# Side-chain replacements in a minibinder against a Bacillus aquiflavi EndoU protein

The target was an EndoU domain-containing protein from Bacillus aquiflavi, and the sequence used may represent a single domain of it.

Target sequence: MEEKILWGQRKDPNKNKIIGGHSPNINNSHPNYATETISVNPDGTKSIKYTTQFSDGNLAKIKTSTVFPDGWSDTKILDSIAGIGNFTPISIRGRDGATWHRGIVDGVEIDVIKKGDHVISGYPTGKTNGPAPVGFTK

The site lay across β-strands and neighbouring loops, where lysines and other polar residues surrounded the target's hydrophobic Leu59 and Ile62. The binder was a 65-residue minibinder that approached it with two helices and a long connecting loop.

Starting design: MSERQKEELLASQRMMVRLLRDHPGYDEEDDYGEEYSPALEEAYREFQSSFDEMKKEYEKEEEEQ

Co-folded model of the target and the binder:
């Protein structure tokens, strides 16, 4: 879970799609990531496109991701997501029962998606009062 | 692999990100981890092949030092 949120996770080992990857350390100084910054948001988050090399040598297909602001540590990111995941959910996705939670930490709007007690996604929206994630309603 | 060779591989990956983004088949609306169009898939595979060739050549250069 932490790996998916911070660094991305290969969704299917037979494919090269990557999901997640929201650490500000996903940047061109990292020895295994290549990125292009698309925009810098007013809250300090960034929209990027990135690839990385999987352990089998294949390159990830390009992923668009919003990353947390520079200077946010792994601990701050994960603790913020865990804390927001304890809030009352905004809504429930009908097809699988996942819950959507949202909060603001240091000016950054964060979405957290859970199934039961398990966080399955956590990311900055890069927006103020942004739209509901796909499959959820406000 | 030398630090120079690692930097050159990363530079190639950065070029991949930029060139695939600029590819005519790239669709910003569908890029939240969606499947590539067939034309974009072909371009991606061509980059993967070139990247693999670069790695093989750099491994040979290091062995021949």
């Amino acid at each position: 879970m932490e790996e998916k949120i911070l660094w991305g996770q290969r969704k299917d080992p037979n494919k090269n799609k990557i999901i997640g990857g929201h650490s500000p350390n996903i940047n061109n100084s990292h020895p295994n990531y290549a990125t292009e910054t698309i925009s810098v948001n007013p809250d300090g988050t960034k929209s990027i496109k990135y690839t990385t090399q999987f352990s089998d040598g294949n390159l990830a297909k390009i992923k668009t991701s919003t990353v947390f602001p520079d200077g946010w540590s792994d601990t701050k990111i994960l603790d913020s997501i865990a804390g927001i995941g304890n809030f009352t959910p905004i809504s429930i996705r009908g097809r699988d029962g996942a819950t959507w939670h949202r909060g603001i930490v240091d000016g950054v709007e964060i979405d957290v998606i859970k199934k039961g007690d398990h966080v399955i996604s956590g990311y900055p929206t890069g927006k103020t009062n942004g739209p509901a994630p796909v499959g959820f309603t406000k | 692999m030398s630090e120079r060779q690692k930097e050159e591989l990363l530079a190639s990956q950065r070029m991949m990100v930029r060139l695939l983004r600029d590819h005519p088949g790239y669709d910003e609306e569908d890029d939240y981890g969606e499947e590539y169009s067939p034309a974009l898939e072909e371009a991606y595979r061509e980059f993967q092949s070139s990247f693999d060739e670069m790695k093989k050549e750099y491994e040979k250069e290091e062995e021949e030092q």

All structures were predicted, and every change in binding reflects a computed assessment of the interface rather than a measurement. Each design was built from, and compared with, the best so far, termed the working design.

## 1. Q13G

The replacement Q13G made the modelled interaction much weaker. Gln13, in the binder's first helix, had packed against the target's Leu59, and the variant could not be placed on the target with confidence. Glycine both removes that packing and tends to destabilise helices, so either effect may have contributed.

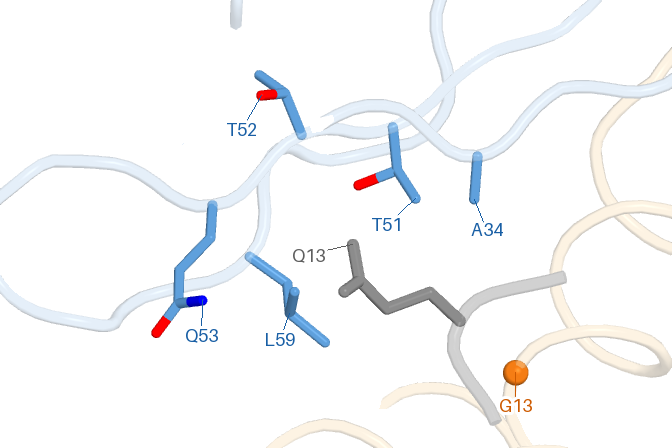
Q13G overlaid on the earlier pose near target Ala34, Thr51, Gln53 and Leu59, with the old side chain gray, the new residue orange and the target's residues blue. The close-ups each come from a single predicted structure, whose polar contacts are dashed; the description keeps to bonds found in a majority of the models.

## 2. E35G and E41L

Together, E35G and E41L were expected to reduce affinity sharply, and no reliable pose emerged. The binder's loop residue Glu35 had only grazed target Lys15 and Lys61, whereas Glu41, in the second helix, had formed a salt bridge with Lys61. Losing that bridge was a plausible cause, although the replacements were not tested separately.

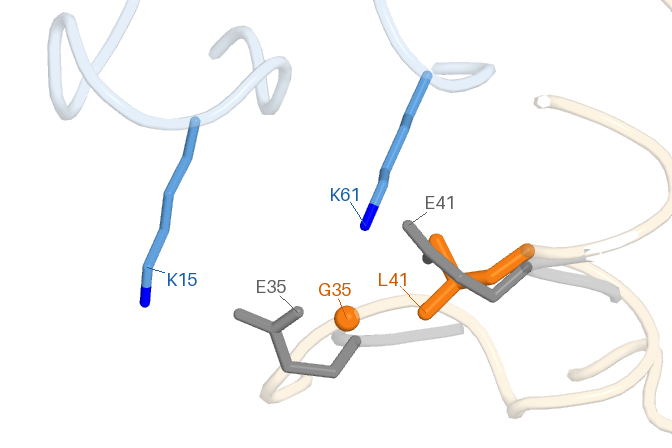
E35G and E41L overlaid on the earlier pose, with target Lys15 and Lys61.

## 3. G25T

With G25T, the binder outperformed the starting design in silico. Gly25 in its loop had made no stable contact, but threonine hydrogen-bonded to target Lys49 and Thr64 and packed against Ile62. A side chain bearing both a hydroxyl and a methyl group appeared to suit this partly polar, partly hydrophobic surface. This became the working design.

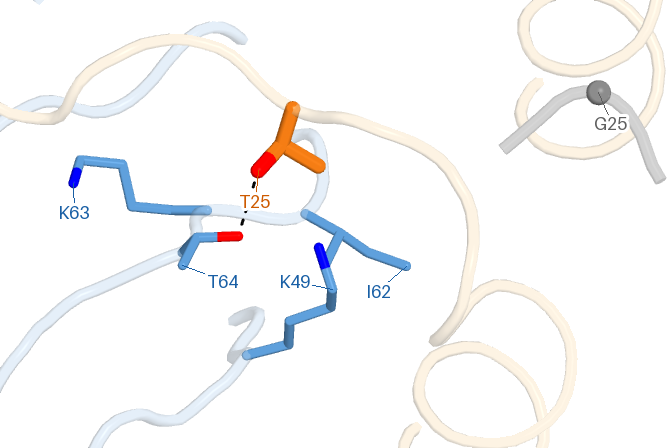
G25T, with the old binder overlaid on the new pose beside target Lys49, Ile62, Lys63 and Thr64.

## 4. E41P

The E41P design was predicted to bind far worse. The binder gave up its salt bridge to target Lys61, and its position became uncertain. Proline lacks both a charge and a backbone amide hydrogen, so it may also have distorted the second helix.

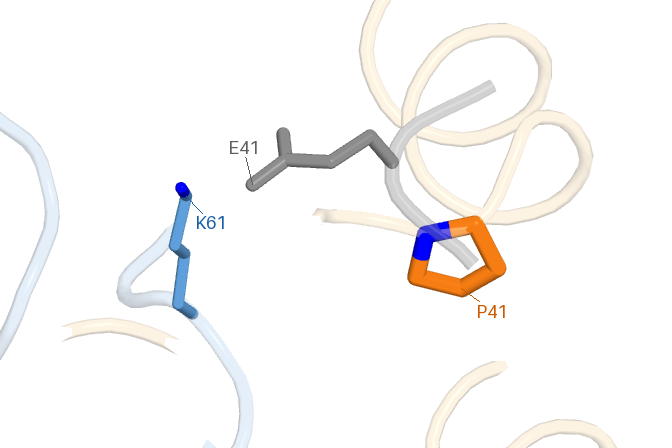
E41P overlaid on the earlier pose beside target Lys61.

## 5. E29D

Shortening a loop side chain through E29D strengthened the modelled interaction. The binder's Glu29 had hydrogen-bonded to target His22 and Ser121 and packed against Ser121 and Tyr123. Aspartate kept those hydrogen bonds, shifted its packing to His22, and added a salt bridge to Lys63, a hydrogen bond to the Gly20 backbone and another from its own backbone to Lys4. The shorter reach probably placed the carboxylate better among these donors. E29D was carried forward.

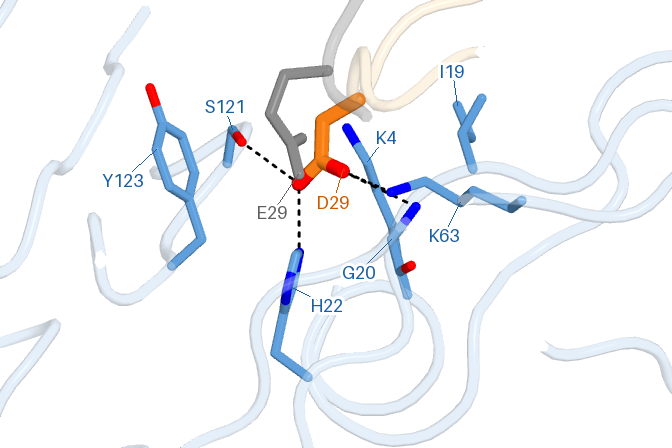
E29D among target Lys4, Ile19, Gly20, His22, Lys63, Ser121 and Tyr123.

## 6. Y26L

The Y26L design underperformed in silico. Tyr26, in the binder's loop, had packed against target Lys17 and Lys63, hydrogen-bonded to the Ile18 backbone and paired backbone to backbone with Thr64. Leucine held none of these contacts, and binder Thr25 also left target Ile62, suggesting that this stretch of loop had come loose.

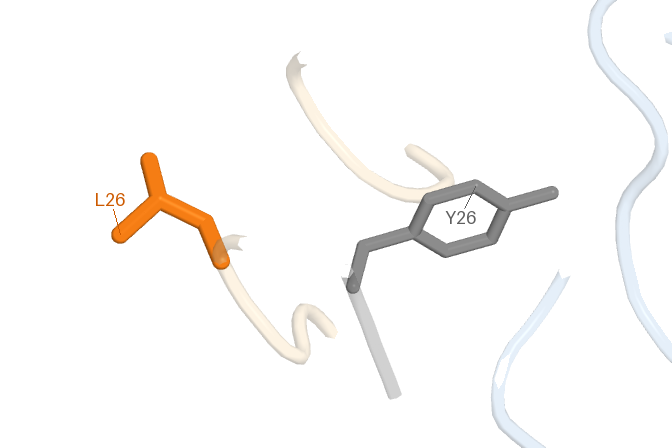
Y26L, with the old binder overlaid on the new pose and no target residue near enough to be drawn.

## 7. E41K

Reversing a charge with E41K was expected to reduce affinity. The new lysine found no lasting partner, and its positive charge was presumably unfavourable beside target Lys61. The binder's Glu35 took over the salt bridge, which may have cushioned the loss.

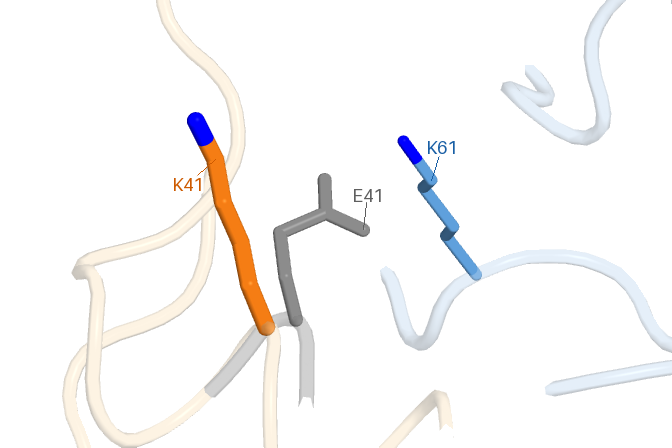
E41K beside target Lys61.

## 8. Y26K

Predicted binding was worse with Y26K. Lysine only brushed target Thr64, without tyrosine's packing or backbone pairing, and binder Asp27 lost its backbone hydrogen bond to target Lys63. A flexible, positively charged side chain seemed unable to hold the loop against a patch already lined with lysines.

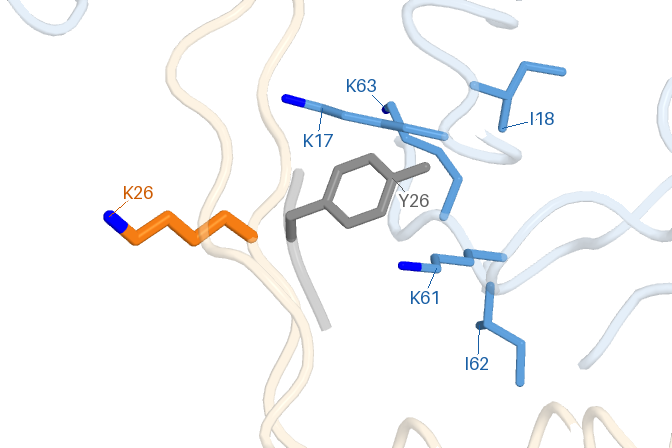
Y26K near target Lys17, Ile18, Lys61, Ile62 and Lys63.

## 9. R21K and Y44F

The combination of R21K and Y44F weakened the modelled interaction. Arg21, just beyond the binder's first helix, had formed a salt bridge with target Glu36 and hydrogen bonds to the Thr37 and Ile38 backbones; lysine kept only the bond from its own backbone to Lys49. In the second helix, phenylalanine preserved Tyr44's packing on target Leu59 and Lys61 but lost its hydrogen bonds to Asn16 and the Leu59 backbone. Neither replacement could be held responsible alone.

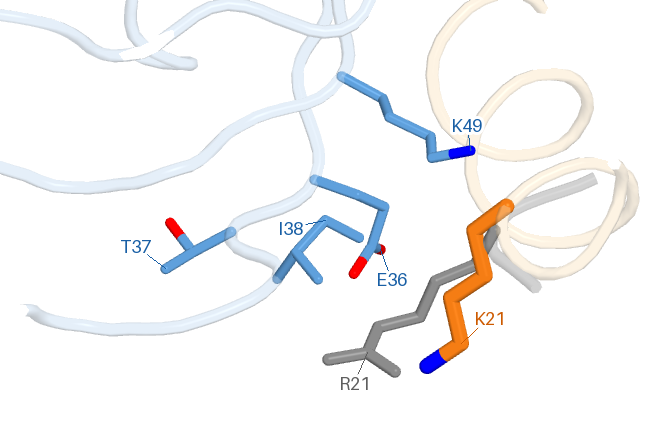
R21K beside target Glu36, Thr37, Ile38 and Lys49.

## 10. Y26R and D29E

A design carrying Y26R and D29E underperformed by a wide margin in silico. Arginine at binder position 26 made only glancing contact with target Lys63 and Thr64. Glutamate at position 29 formed a salt bridge with target Lys4 but abandoned Gly20, His22, Lys63 and Ser121. Adjacent anchors of the loop were thus disturbed together, which may explain the size of the decline.

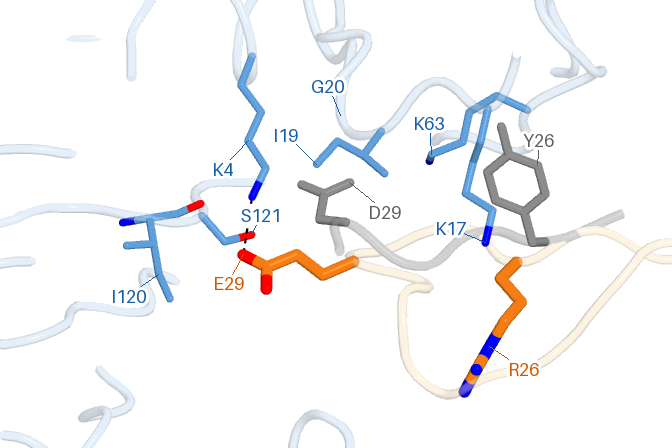
D29E and Y26R among target Lys4, Lys17, Ile19, Gly20, Lys63 and Ser121.

## 11. R21S and D27R

Pairing R21S with D27R was expected to reduce affinity greatly. Serine at binder position 21 still touched target Glu36 and Lys49 but could not form a salt bridge. In the loop, Asp27 had packed against target Thr64 and bonded through its backbone to Lys63, whereas arginine scarcely reached Val134. Both the missing bridge and the added positive charge near the target's lysines may have contributed.

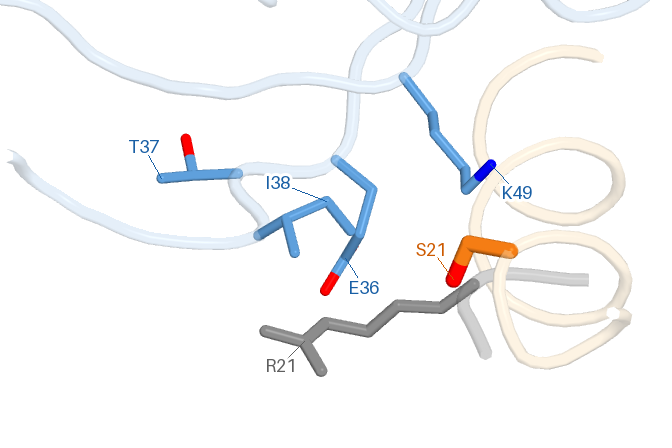
R21S beside target Glu36, Thr37, Ile38 and Lys49.

## 12. Q48N and D52I

With Q48N and D52I in its second helix, the binder was predicted to bind better. Asn48 retained glutamine's hydrogen bond to the target's Leu59 backbone and exchanged packing on Leu59 for a hydrogen bond to Asn58. Ile52 packed against target Asn58, where aspartate had made no persistent contact. Binder Gln13 also gained hydrogen bonds to target Gln53 and the Asn32 backbone, though some other first-helix contacts were lost. Closer engagement of Asn58 was a plausible explanation, and both replacements entered the working design without being tested apart.

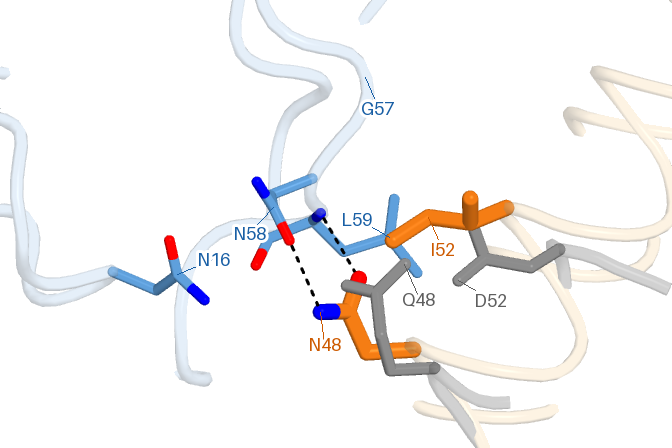
Q48N and D52I near target Asn16, Gly57, Asn58 and Leu59.

## 13. R21K

On its own, R21K left the modelled interaction essentially unchanged. This time the binder's lysine kept the salt bridge to target Glu36, although arginine's contacts with Thr37 and Ile38 disappeared. The charge pairing therefore seemed to matter more than those additional contacts. Arg21 was retained.

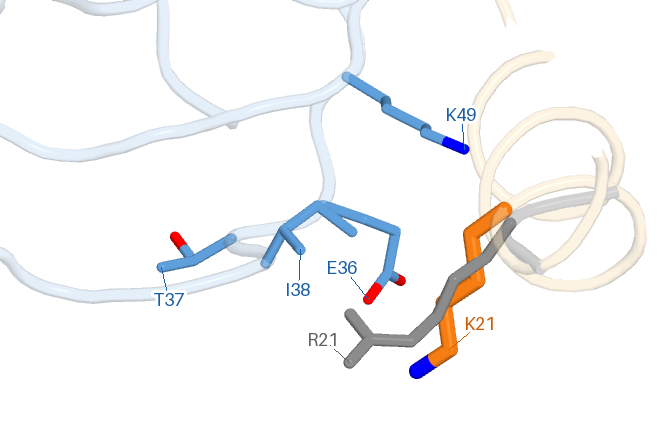
R21K alone, with target Glu36, Thr37, Ile38 and Lys49.

## 14. D29W and K55H

Predicted binding became much worse with D29W and K55H. Tryptophan in the binder's loop packed against target Ile113, Tyr123 and Pro133, but forfeited the aspartate's hydrogen bonds and its salt bridge to Lys63. His55, in the second helix, hydrogen-bonded to target Gln53, which lysine had hardly contacted. Loss of the polar network was the likelier cause, though the pairing left this unproven.

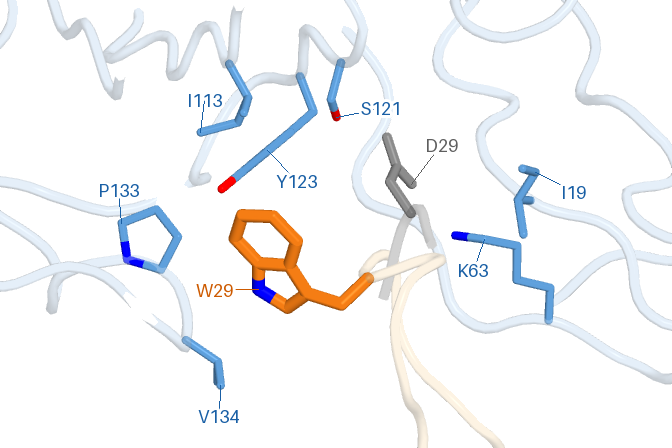
D29W among target Lys63, Ile113, Ser121, Tyr123 and Pro133.

## 15. Y26P and L40F

The design with Y26P and L40F outperformed the working design in silico and replaced it. Proline at binder position 26 shed tyrosine's side-chain contacts but, unlike leucine, lysine or arginine, preserved the backbone pairing with target Thr64, perhaps by stiffening the loop. In the second helix, Phe40 packed against target Lys61 and Ile62, which Leu40 had not stably engaged. Either replacement, or both, could have supplied the gain.

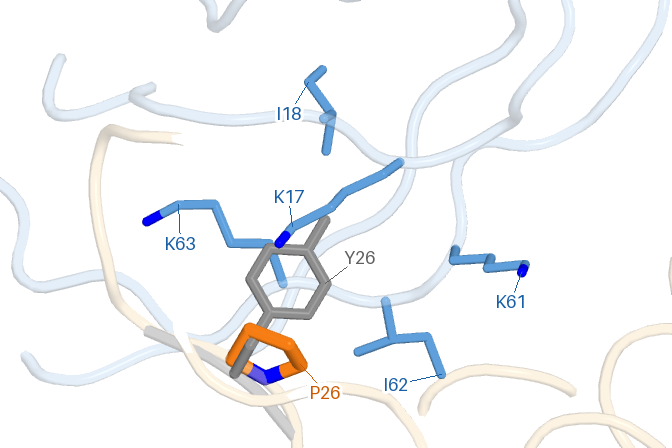
Y26P near target Lys17, Ile18, Lys61, Ile62 and Lys63.

## 16. E41D

The replacement E41D made no appreciable difference to expected affinity. The binder's aspartate maintained the salt bridge with target Lys61, suggesting that negative charge mattered more here than side-chain length. The working design kept Glu41.

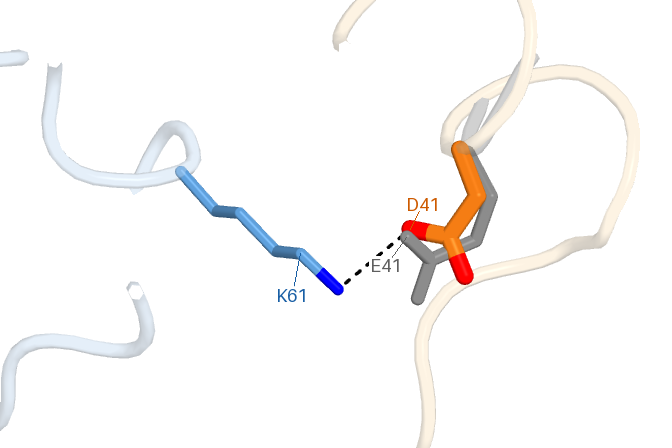
E41D beside target Lys61.

## 17. Y44F

Tested alone, Y44F performed about as well as the working design in silico. The binder's phenylalanine lost the hydrogen bonds to target Asn16 and the Leu59 backbone but packed against Asn16, Leu59, Ala60 and Lys61. The ring thus appeared more important than the hydroxyl, although Tyr44 stayed in place. R21K and Y44F had now each been neutral in later backgrounds, so their joint cost in design 9 may have depended on the combination or on its context.

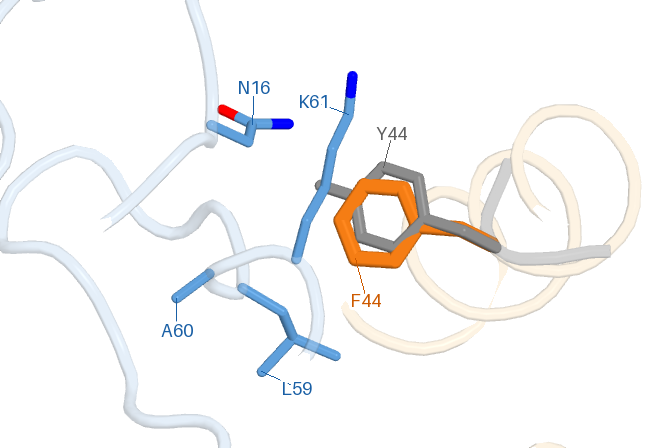
Y44F among target Asn16, Leu59, Ala60 and Lys61.

## 18. E41M and Y44P

The modelled interaction grew far weaker with E41M and Y44P, and no dependable binding arrangement was found. Methionine removed the binder's charge opposite target Lys61, while proline removed the ring that lay against Leu59 and Lys61 and may have bent the second helix. Their separate effects could not be resolved.

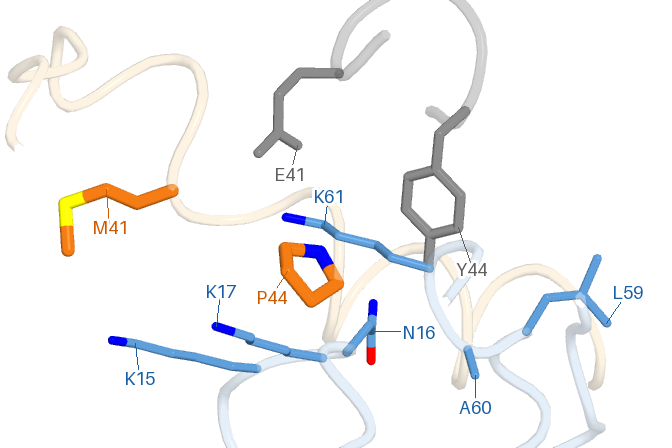
E41M and Y44P overlaid on the earlier pose near target Asn16, Leu59, Ala60 and Lys61.

## The final design and what the predictions favour

Design 15 was the best overall, carrying G25T, Y26P, E29D, L40F, Q48N and D52I. Its interface was modelled with confidence, and it was predicted to bind far better than the starting design.

Final design: MSERQKEELLASQRMMVRLLRDHPTPDEDDDYGEEYSPAFEEAYREFNSSFIEMKKEYEKEEEEQ

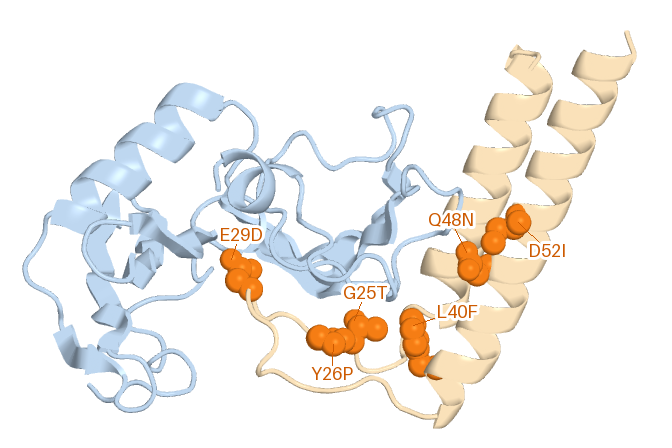
The final complex, with the target pale blue, the binder pale orange and the side chains that differ from the start shown as orange spheres.

In the binder's first helix, the predictions favoured glutamine over glycine at position 13, which packed around target Leu59 and Thr51 alongside Met16 and Val17. Just beyond it, arginine or lysine at position 21 served to pair with target Glu36. In the loop, they favoured threonine at 25, a residue at 26 that preserved backbone pairing with target Thr64 (tyrosine, or proline as tested with Phe40), and the short carboxylate of Asp29 among target His22, Lys63 and Ser121.

In the second helix, they favoured an acidic residue at 41 facing target Lys61 and an aromatic ring at 44. Phe40 against target Lys61 and Ile62, and Asn48 with Ile52 against target Asn58, were supported only as parts of paired replacements. The changes to avoid, on this computed evidence, were glycine or proline at helical contact positions, loss of the charge at 21 or 41, larger side chains at 29, leucine at 26, and positive charges at 26, 27 or 41, close to the target's lysines.